Our target was a fungal enoyl-CoA hydratase, or possibly one domain of it. The site was a mostly helical surface mixing charged and hydrophobic side chains, and our binder was a 125-residue nanobody.

Target sequence: MSVPKLETVVITLFKNGVAEIAFNRPKRYNALSPQSYKDWLHALKWAADTNDVKVAVLTGRGKLYTSGQELVLPDPDKKEMQRRRDTTRAVVSAMIQFPKILIGAVNGPSIGFGTTTLALCDVVYAVPEATFTTPFMKLESWVLRKRMRCL

Starting nanobody: EVQLVESGGGLVEAGGSLRLSCVASGLTFSINSMAWFRQVPGQEREFVSHIGLYSGSTYYADSVKGRFTISRDNAKNAMYLQMNELKPDDTAVYYCAARNFFNRDVTNPELYQFWGQGTQVTVSS

A model of the two together, with the target as the first chain:
């Protein structure tokens, strides 16, 4: 079974049915560019759909797991912003719906969206020096207040 | 949302061939697999074939295995059904369907969220 070749994510399928999905922008601290989200989604869907894959493992190449969302300037137009939000939602949905065991293997610092999506894994392993940081409180605070009023 | 449009149906003599097409539009990245179903009036929809959009895995109903080939073109958001060695029993309305779930039960029409309008295939003796 051929393994997808992706720009920002590397996939390794081991003989025992483990598919390793690794963020592969180590020179950019595995920052999540727009292409990173597309590659991540592709890898998740491939792993979910492929019979030879029994378990999927998310990890990072290099020193970090991921530095989180990459700041991309200049700001995208309205249409491109919507595409990026749709892709991000699709990554979350694919992780929630993942039909196999999904493992987070945190090889170093985990920041932002990388940290919050680890909660969607079935099991998370971390090296002793791993750190977990989310600036999510700022953005999550206004979103949570809105959601709480609606609930 | 996802919209599906079928084409390529028609009248063909037994032993002949047809190629059905289904083009998807809208939020197409949200679908995980696509399938063909067919229906004869007065009967339930019958599973024909399924393709996984990311694995490329294919499944066929026993009645069409070896005669029908499902394929897709990701760049065009299109799925195809090549139907060879057609028989009068293949006469039906053929429906394109898509789903956004990873559920393994690909033959159950109730697990498909998006459907086309159907295209008539008629195979004469």
């Amino acid at each position: 079974m051929s393994v997808p070749k992706l720009e920002t994510v590397v996939i390794t399928l081991f003989k025992n049915g483990v598919a390793e999905i690794a963020f592969n922008r180590p020179k950019r601290y595995n920052a999540l560019s727009p292409q990173s989200y597309k590659d991540w989604l592709h890898a998740l869907k491939w792993a979910a759909d492929t019979n030879d894959v029994k378990v999927a493992v998310l990890t990072g190449r290099g020193k970090l797991y991921t530095s989180g969302q990459e700041l991309v300037l200049p700001d995208p137009d309205k249409k491109e912003m919507q595409r990026r939000r749709d892709t991000t939602r699709a990554v979350v949905s694919a992780m929630i719906q993942f039909p196999k065991i999904l493992i987070g293997a945190v090889n170093g610092p985990s920041i932002g969206f990388g940290t919050t999506t680890l909660a969607l894994c079935d099991v998370v392993y971390a090296v002793p020096e791993a750190t977990f940081t989310t600036p999510f409180m700022k953005l999550e605070s206004w979103v949570l207040r809105k959601r709480m009023r609606c609930l | 949302e996802v919209q599906l449009v079928e084409s390529g149906g028609g009248l063909v003599e037994a032993g002949g061939s047809l190629r059905l097409s289904c083009v998807a539009s809208g939020l197409t990245f949200s679908i995980n697999s696509m399938a063909w179903f067919r229906q004869v009036p007065g009967q339930e929809r019958e599973f024909v074939s399924h393709i996984g959009l990311y694995s490329g895995s294919t499944y066929y109903a026993d009645s069409v295995k070896g005669r029908f080939t499902i394929s897709r073109d990701n760049a065009k958001n299109a799925m195809y059904l090549q139907m060879n060695e057609l028989k009068p029993d293949d006469t039906a309305v053929y429906y394109c369907a898509a789903r956004n779930f990873f559920n393994r039960d690909v033959t159950n029409p109730e697990l498909y969220q998006f459907w086309g309008q159907g295209t008539q295939v008629t195979v004469s003796s």

We number sequentially along each chain, without an antibody scheme. At the start, the binder's F29 and N32 in CDR1, Y54 and S55 in CDR2, and F102 in CDR3 met a patch around the target's K45 and D49. Every structure and binding effect here was computed, not measured.

## Design 1: S55->Y

Let's begin in CDR2, where tyrosine replaced S55, which hydrogen-bonded to the target's D49 and rested against T50. Checked in silico, S55->Y looked like a large downgrade. The nanobody could not be placed reliably, so we had no new contacts to inspect. Perhaps the ring was too bulky for this spot.

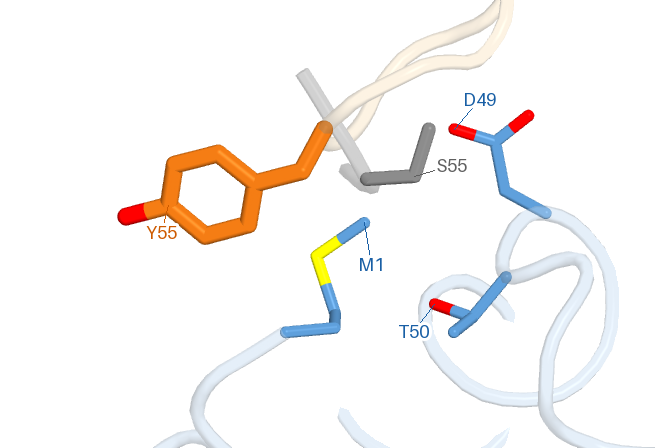
S55->Y, with the old side chain in gray, the new one in orange, and target residues M1, D49 and T50 in blue. Dashes in these pictures mark polar contacts in a single prediction; some don't hold up in repeat predictions, and the text doesn't count them.

## Design 2: N32->D/Y54->L

Back on the starting nanobody, aspartate replaced N32, which hydrogen-bonded to the target's K45, and leucine replaced Y54, which lay across H42, K45 and W46. As a result, much predicted affinity was lost, and no dependable binding geometry emerged. Leucine may have covered that surface less well than a flat ring, but we could not separate the two replacements.

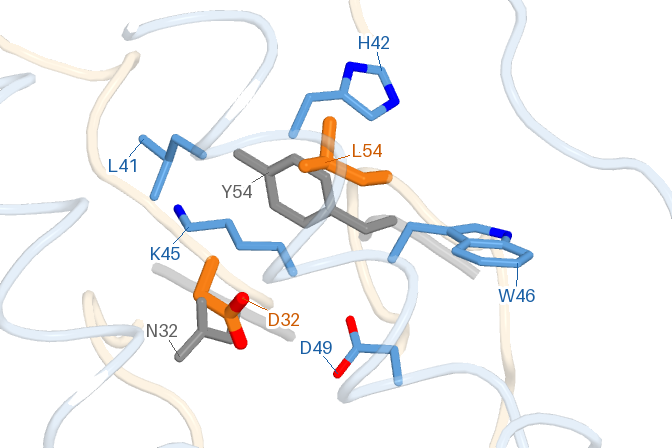
N32->D/Y54->L beside target residues L41, H42, K45, W46 and D49.

## Design 3: N32->D/G52->F

Here N32, the partner of target K45, again became aspartate, while CDR2's G52, which only grazed target D49, became phenylalanine. The modelled interface was plausibly more stable, and this became the current lead.

F52 and F102 now pressed against the target's D49, and the binder's L27 reached target D86. There were apparent costs: D32 sat near the like-charged D49, and the binder's F29 and S55 lost their hydrogen bonds to K45 and D49, respectively. Added packing may have outweighed these, though neither replacement was tested alone.

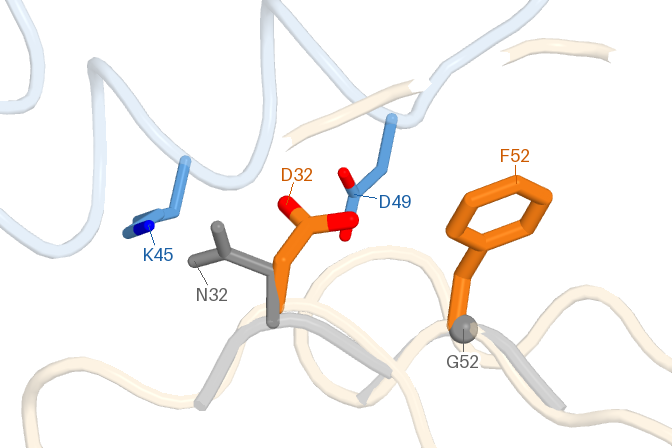
N32->D/G52->F with target residues K45 and D49.

## Design 4: F102->L

Over in CDR3, leucine replaced F102, which in the current lead touched the target's A48, D49 and P99. The computational check suggested a much poorer binder. L102 kept A48 and P99 and reached Q97, but let go of D49. Hydrophobicity alone was apparently insufficient without the breadth of a ring.

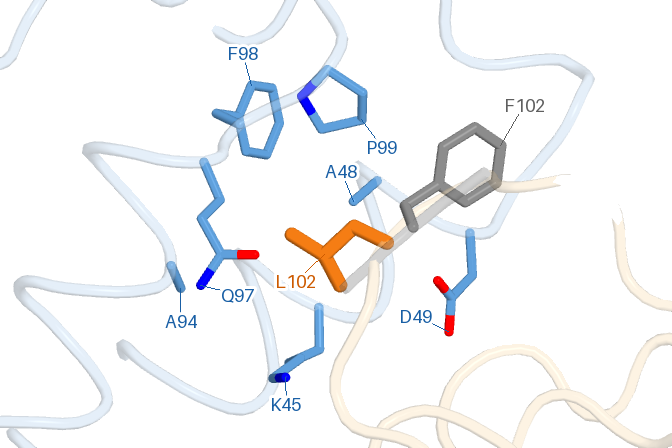
F102->L among target residues including A48, D49, Q97 and P99.

## Design 5: F102->W

The same phenylalanine, against target A48, D49 and P99, next became tryptophan. Predicted affinity was neither gained nor lost, so F102 stayed. The larger ring met the same residues, suggesting that there was room for it but little more to gain.

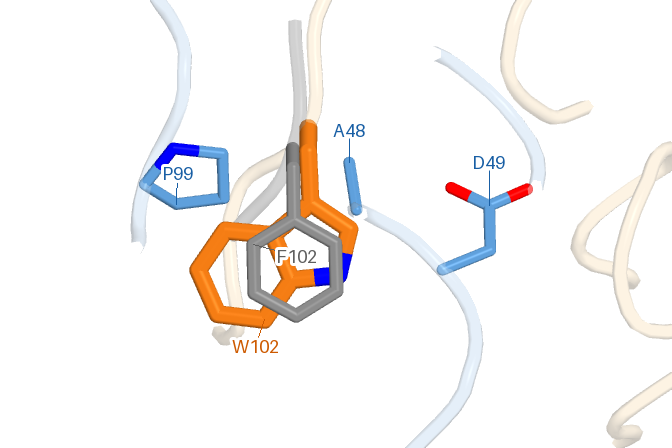
F102->W with target residues A48, D49 and P99.

## Design 6: F52->I

What about the binder's F52, which leaned on target D49? With isoleucine there, the modelled interface was plausibly far less stable, and the complex was too uncertain to read. A branched aliphatic side chain may have been unable to reproduce the ring's packing or its support of CDR2.

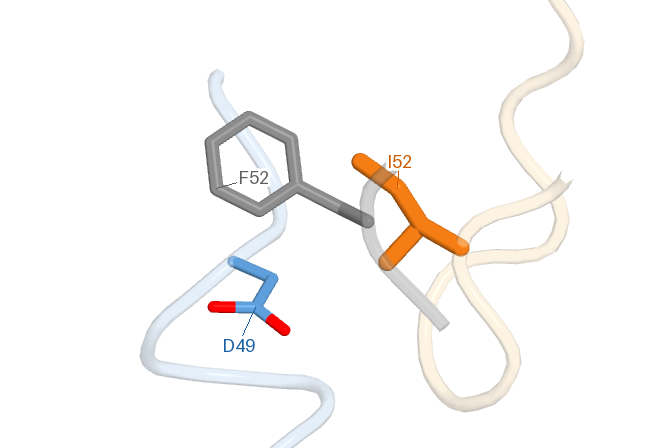
F52->I next to target residue D49.

## Design 7: I31->L

In CDR1, leucine replaced I31, which had no consistent contact with the target. In silico this looked like an upgrade, and it was carried forward. L31 only brushed the target's K45, while the binder's S55 regained a backbone hydrogen bond to D49. Moving the side-chain branch away from the backbone may have let the loop settle more favorably.

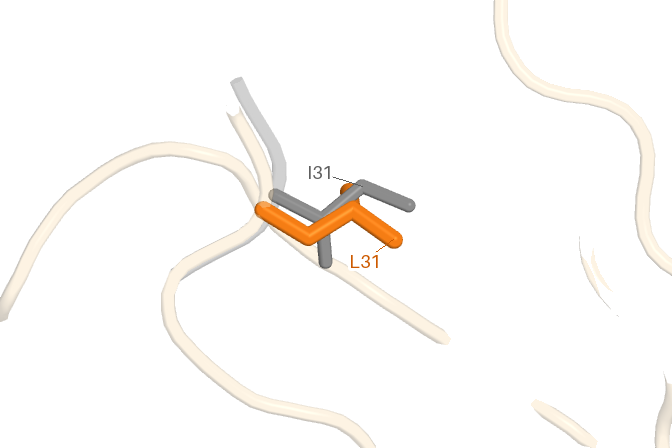
I31->L, with no target residue near enough to draw.

## Design 8: F29->H/Y54->H

Histidine then replaced both F29 and Y54. F29 had rested on the target's L41, D86 and T87, while Y54 had covered H42, K45 and W46 and made a backbone hydrogen bond to D49. As a result of the pair, predicted affinity fell sharply, and no trustworthy arrangement was found. The smaller, more polar rings may have packed poorly, though either could have been responsible.

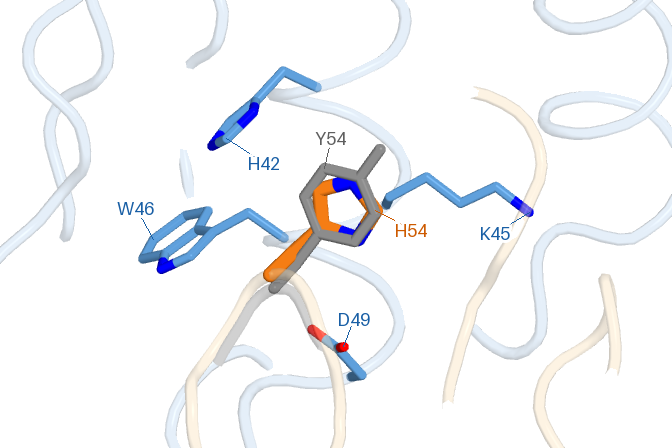
Y54->H with target residues H42, K45, W46 and D49.

## Design 9: F29->E

This time F29 alone, against target L41, D86 and T87, became glutamate. The predicted interface was plausibly as stable as before, and the current lead was kept.

E29 merely skimmed the target's L41 and K45, S55 lost its backbone hydrogen bond to D49, and F102 left A48. These contacts did not explain the unchanged outcome. Still, tolerance at position 29 pointed suspicion toward Y54->H in the previous design.

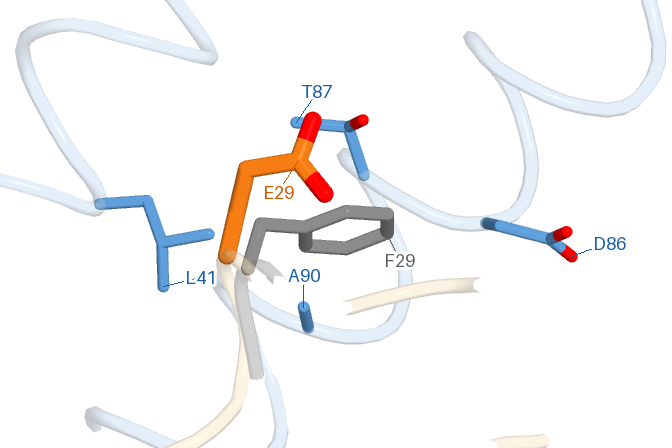
F29->E beside target residues L41, D86, T87 and A90.

## Design 10: F102->Y

Tyrosine added a hydroxyl to F102, the ring against target A48, D49 and P99. Checked computationally, it looked like a wash and was not retained. Y102 held D49 and P99 but not A48. Taken with tryptophan and leucine, this suggested that having an aromatic ring mattered more than which one.

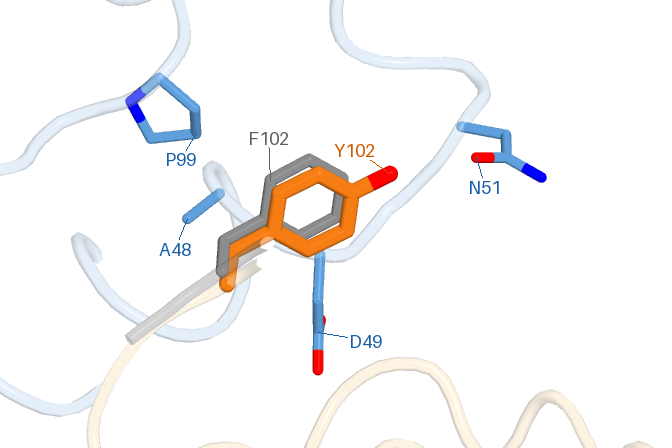
F102->Y with target residues A48, D49, N51 and P99.

## Design 11: N103->G

Next door in CDR3, glycine replaced N103, which had no lasting contact with the target. As a result, predicted affinity was gained, and this design became the current lead.

G103 made no steady contact either. However, the binder's F29 and L31 gained backbone hydrogen bonds to target K45, and F102 settled against that lysine too. Meanwhile, Y54 lost touch with W46, and S55 lost its hydrogen bonds to D49. Glycine's backbone freedom perhaps allowed the loops to gather around K45.

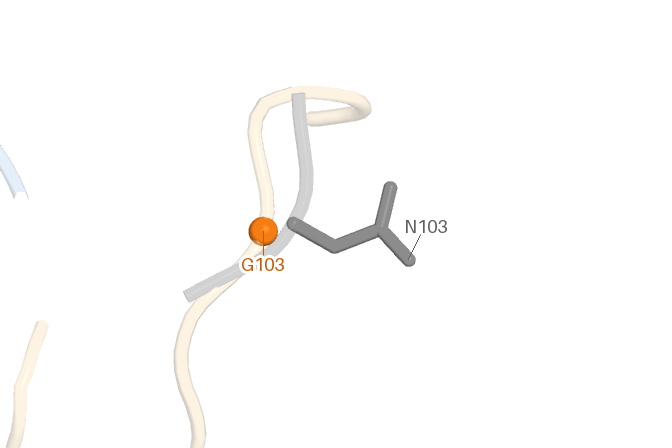
N103->G, with no target residue within drawing range.

## Design 12: S30->D

In CDR1, aspartate replaced S30, which made a backbone hydrogen bond to the target's K45. The computed interface afterward was plausibly more stable, and D30 joined the current lead.

D30 kept that bond and added a salt bridge to K45, the likeliest source of the gain. The binder's F29 and Y54 also recovered contact with L41 and W46, respectively. In exchange, F29 and L31 lost their backbone bonds to K45, and the binder's R104 lost a hydrogen bond to target N51.

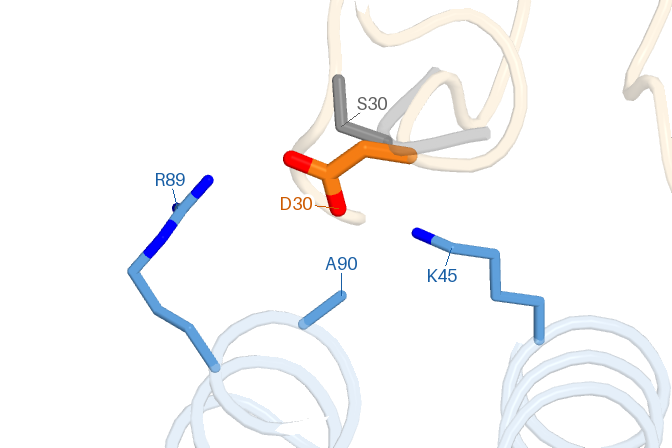
S30->D with target residues K45, R89 and A90.

## Design 13: S55->P

Proline replaced S55, which by now simply rested against the target's D49 and T50. The in silico check showed little difference, so serine remained. P55 touched W46 and D49. With no hydrogen bond to the target left to lose, a compact residue apparently sufficed, although the bulkier tyrosine had been tried only in the starting nanobody.

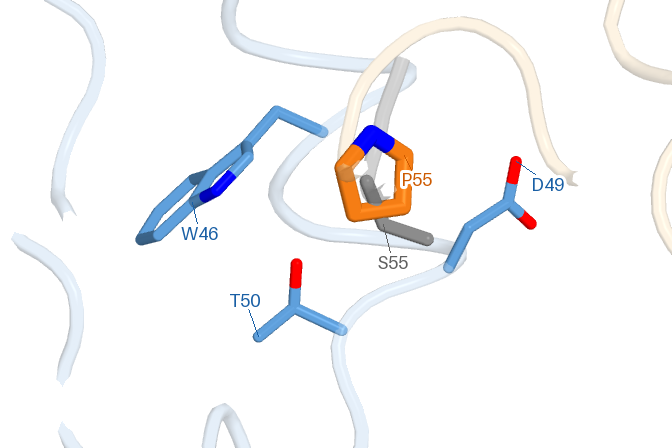
S55->P beside target residues W46, D49 and T50.

## Design 14: L31->I

The binder's L31, in light contact with target K45, went back to isoleucine. With that reversal, a great deal of predicted affinity was lost. I31 made no stable target contact, D30 lost its salt bridge to K45, and L27 left D86. The binder's D32 paired with K45 instead, seemingly without compensating. We could infer that position 31 helped to orient its CDR1 neighbors.

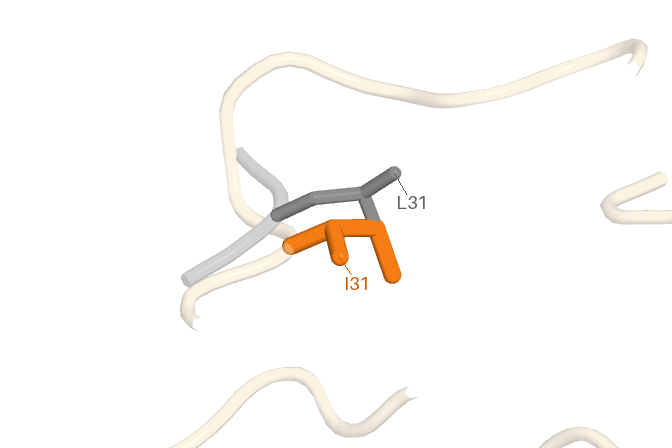
L31->I, with no target residue close enough to show.

## Design 15: L31->E

Glutamate replaced that same leucine, bringing a negative charge to a position at the edge of target K45. The modelled interface was plausibly much less stable, and leucine stayed. No reliable complex emerged to tell us why. Perhaps the loop needed leucine's shape and hydrophobicity more than it needed another acid near the lysine.

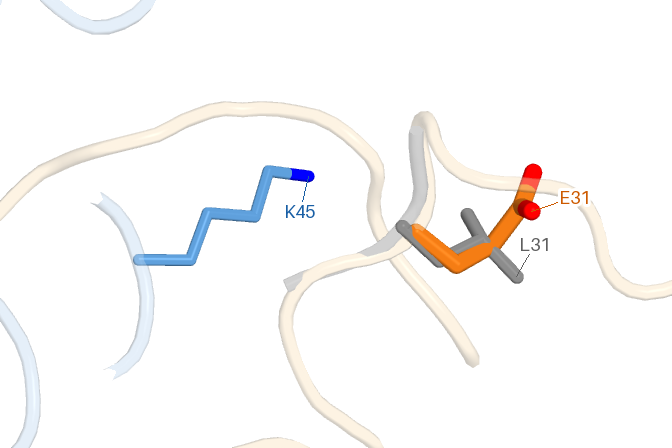
L31->E with target residue K45.

## What the predictions favored

The best design carried S30->D/I31->L/N32->D/G52->F/N103->G. It was predicted to bind far better than the starting nanobody, with a confidently modelled interface.

Its sequence: EVQLVESGGGLVEAGGSLRLSCVASGLTFDLDSMAWFRQVPGQEREFVSHIFLYSGSTYYADSVKGRFTISRDNAKNAMYLQMNELKPDDTAVYYCAARNFFGRDVTNPELYQFWGQGTQVTVSS

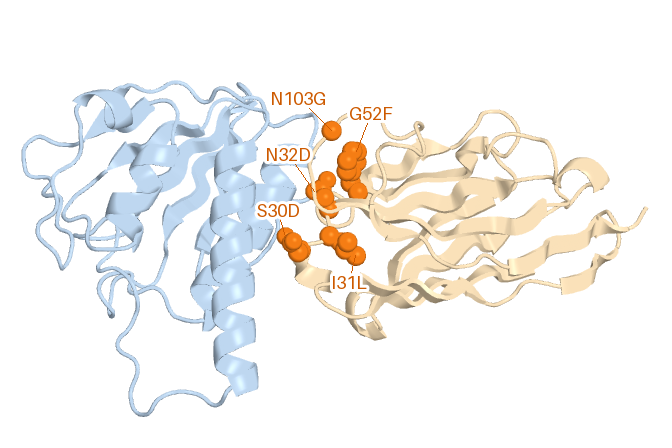
The whole final complex, with the target in pale blue, the binder in pale orange, and side chains that differ from the start as orange spheres.

So what did this target want? The predictions favored an acid at binder position 30 to pair with target K45, supported by aromatic packing: F52 against D49, a ring at 102 against the patch around A48 and P99, and probably Y54 across H42, K45 and W46, although Y54 was never changed alone. They also favored leucine at 31 and glycine at 103, presumably for loop shape.

Binder position 29 tolerated glutamate, and 55 accepted compact serine or proline. D32 was carried along without showing a benefit of its own. What the predictions advised against was an aliphatic side chain in place of the rings at 52 and 102, a bulky ring at 55, and isoleucine or glutamate at 31.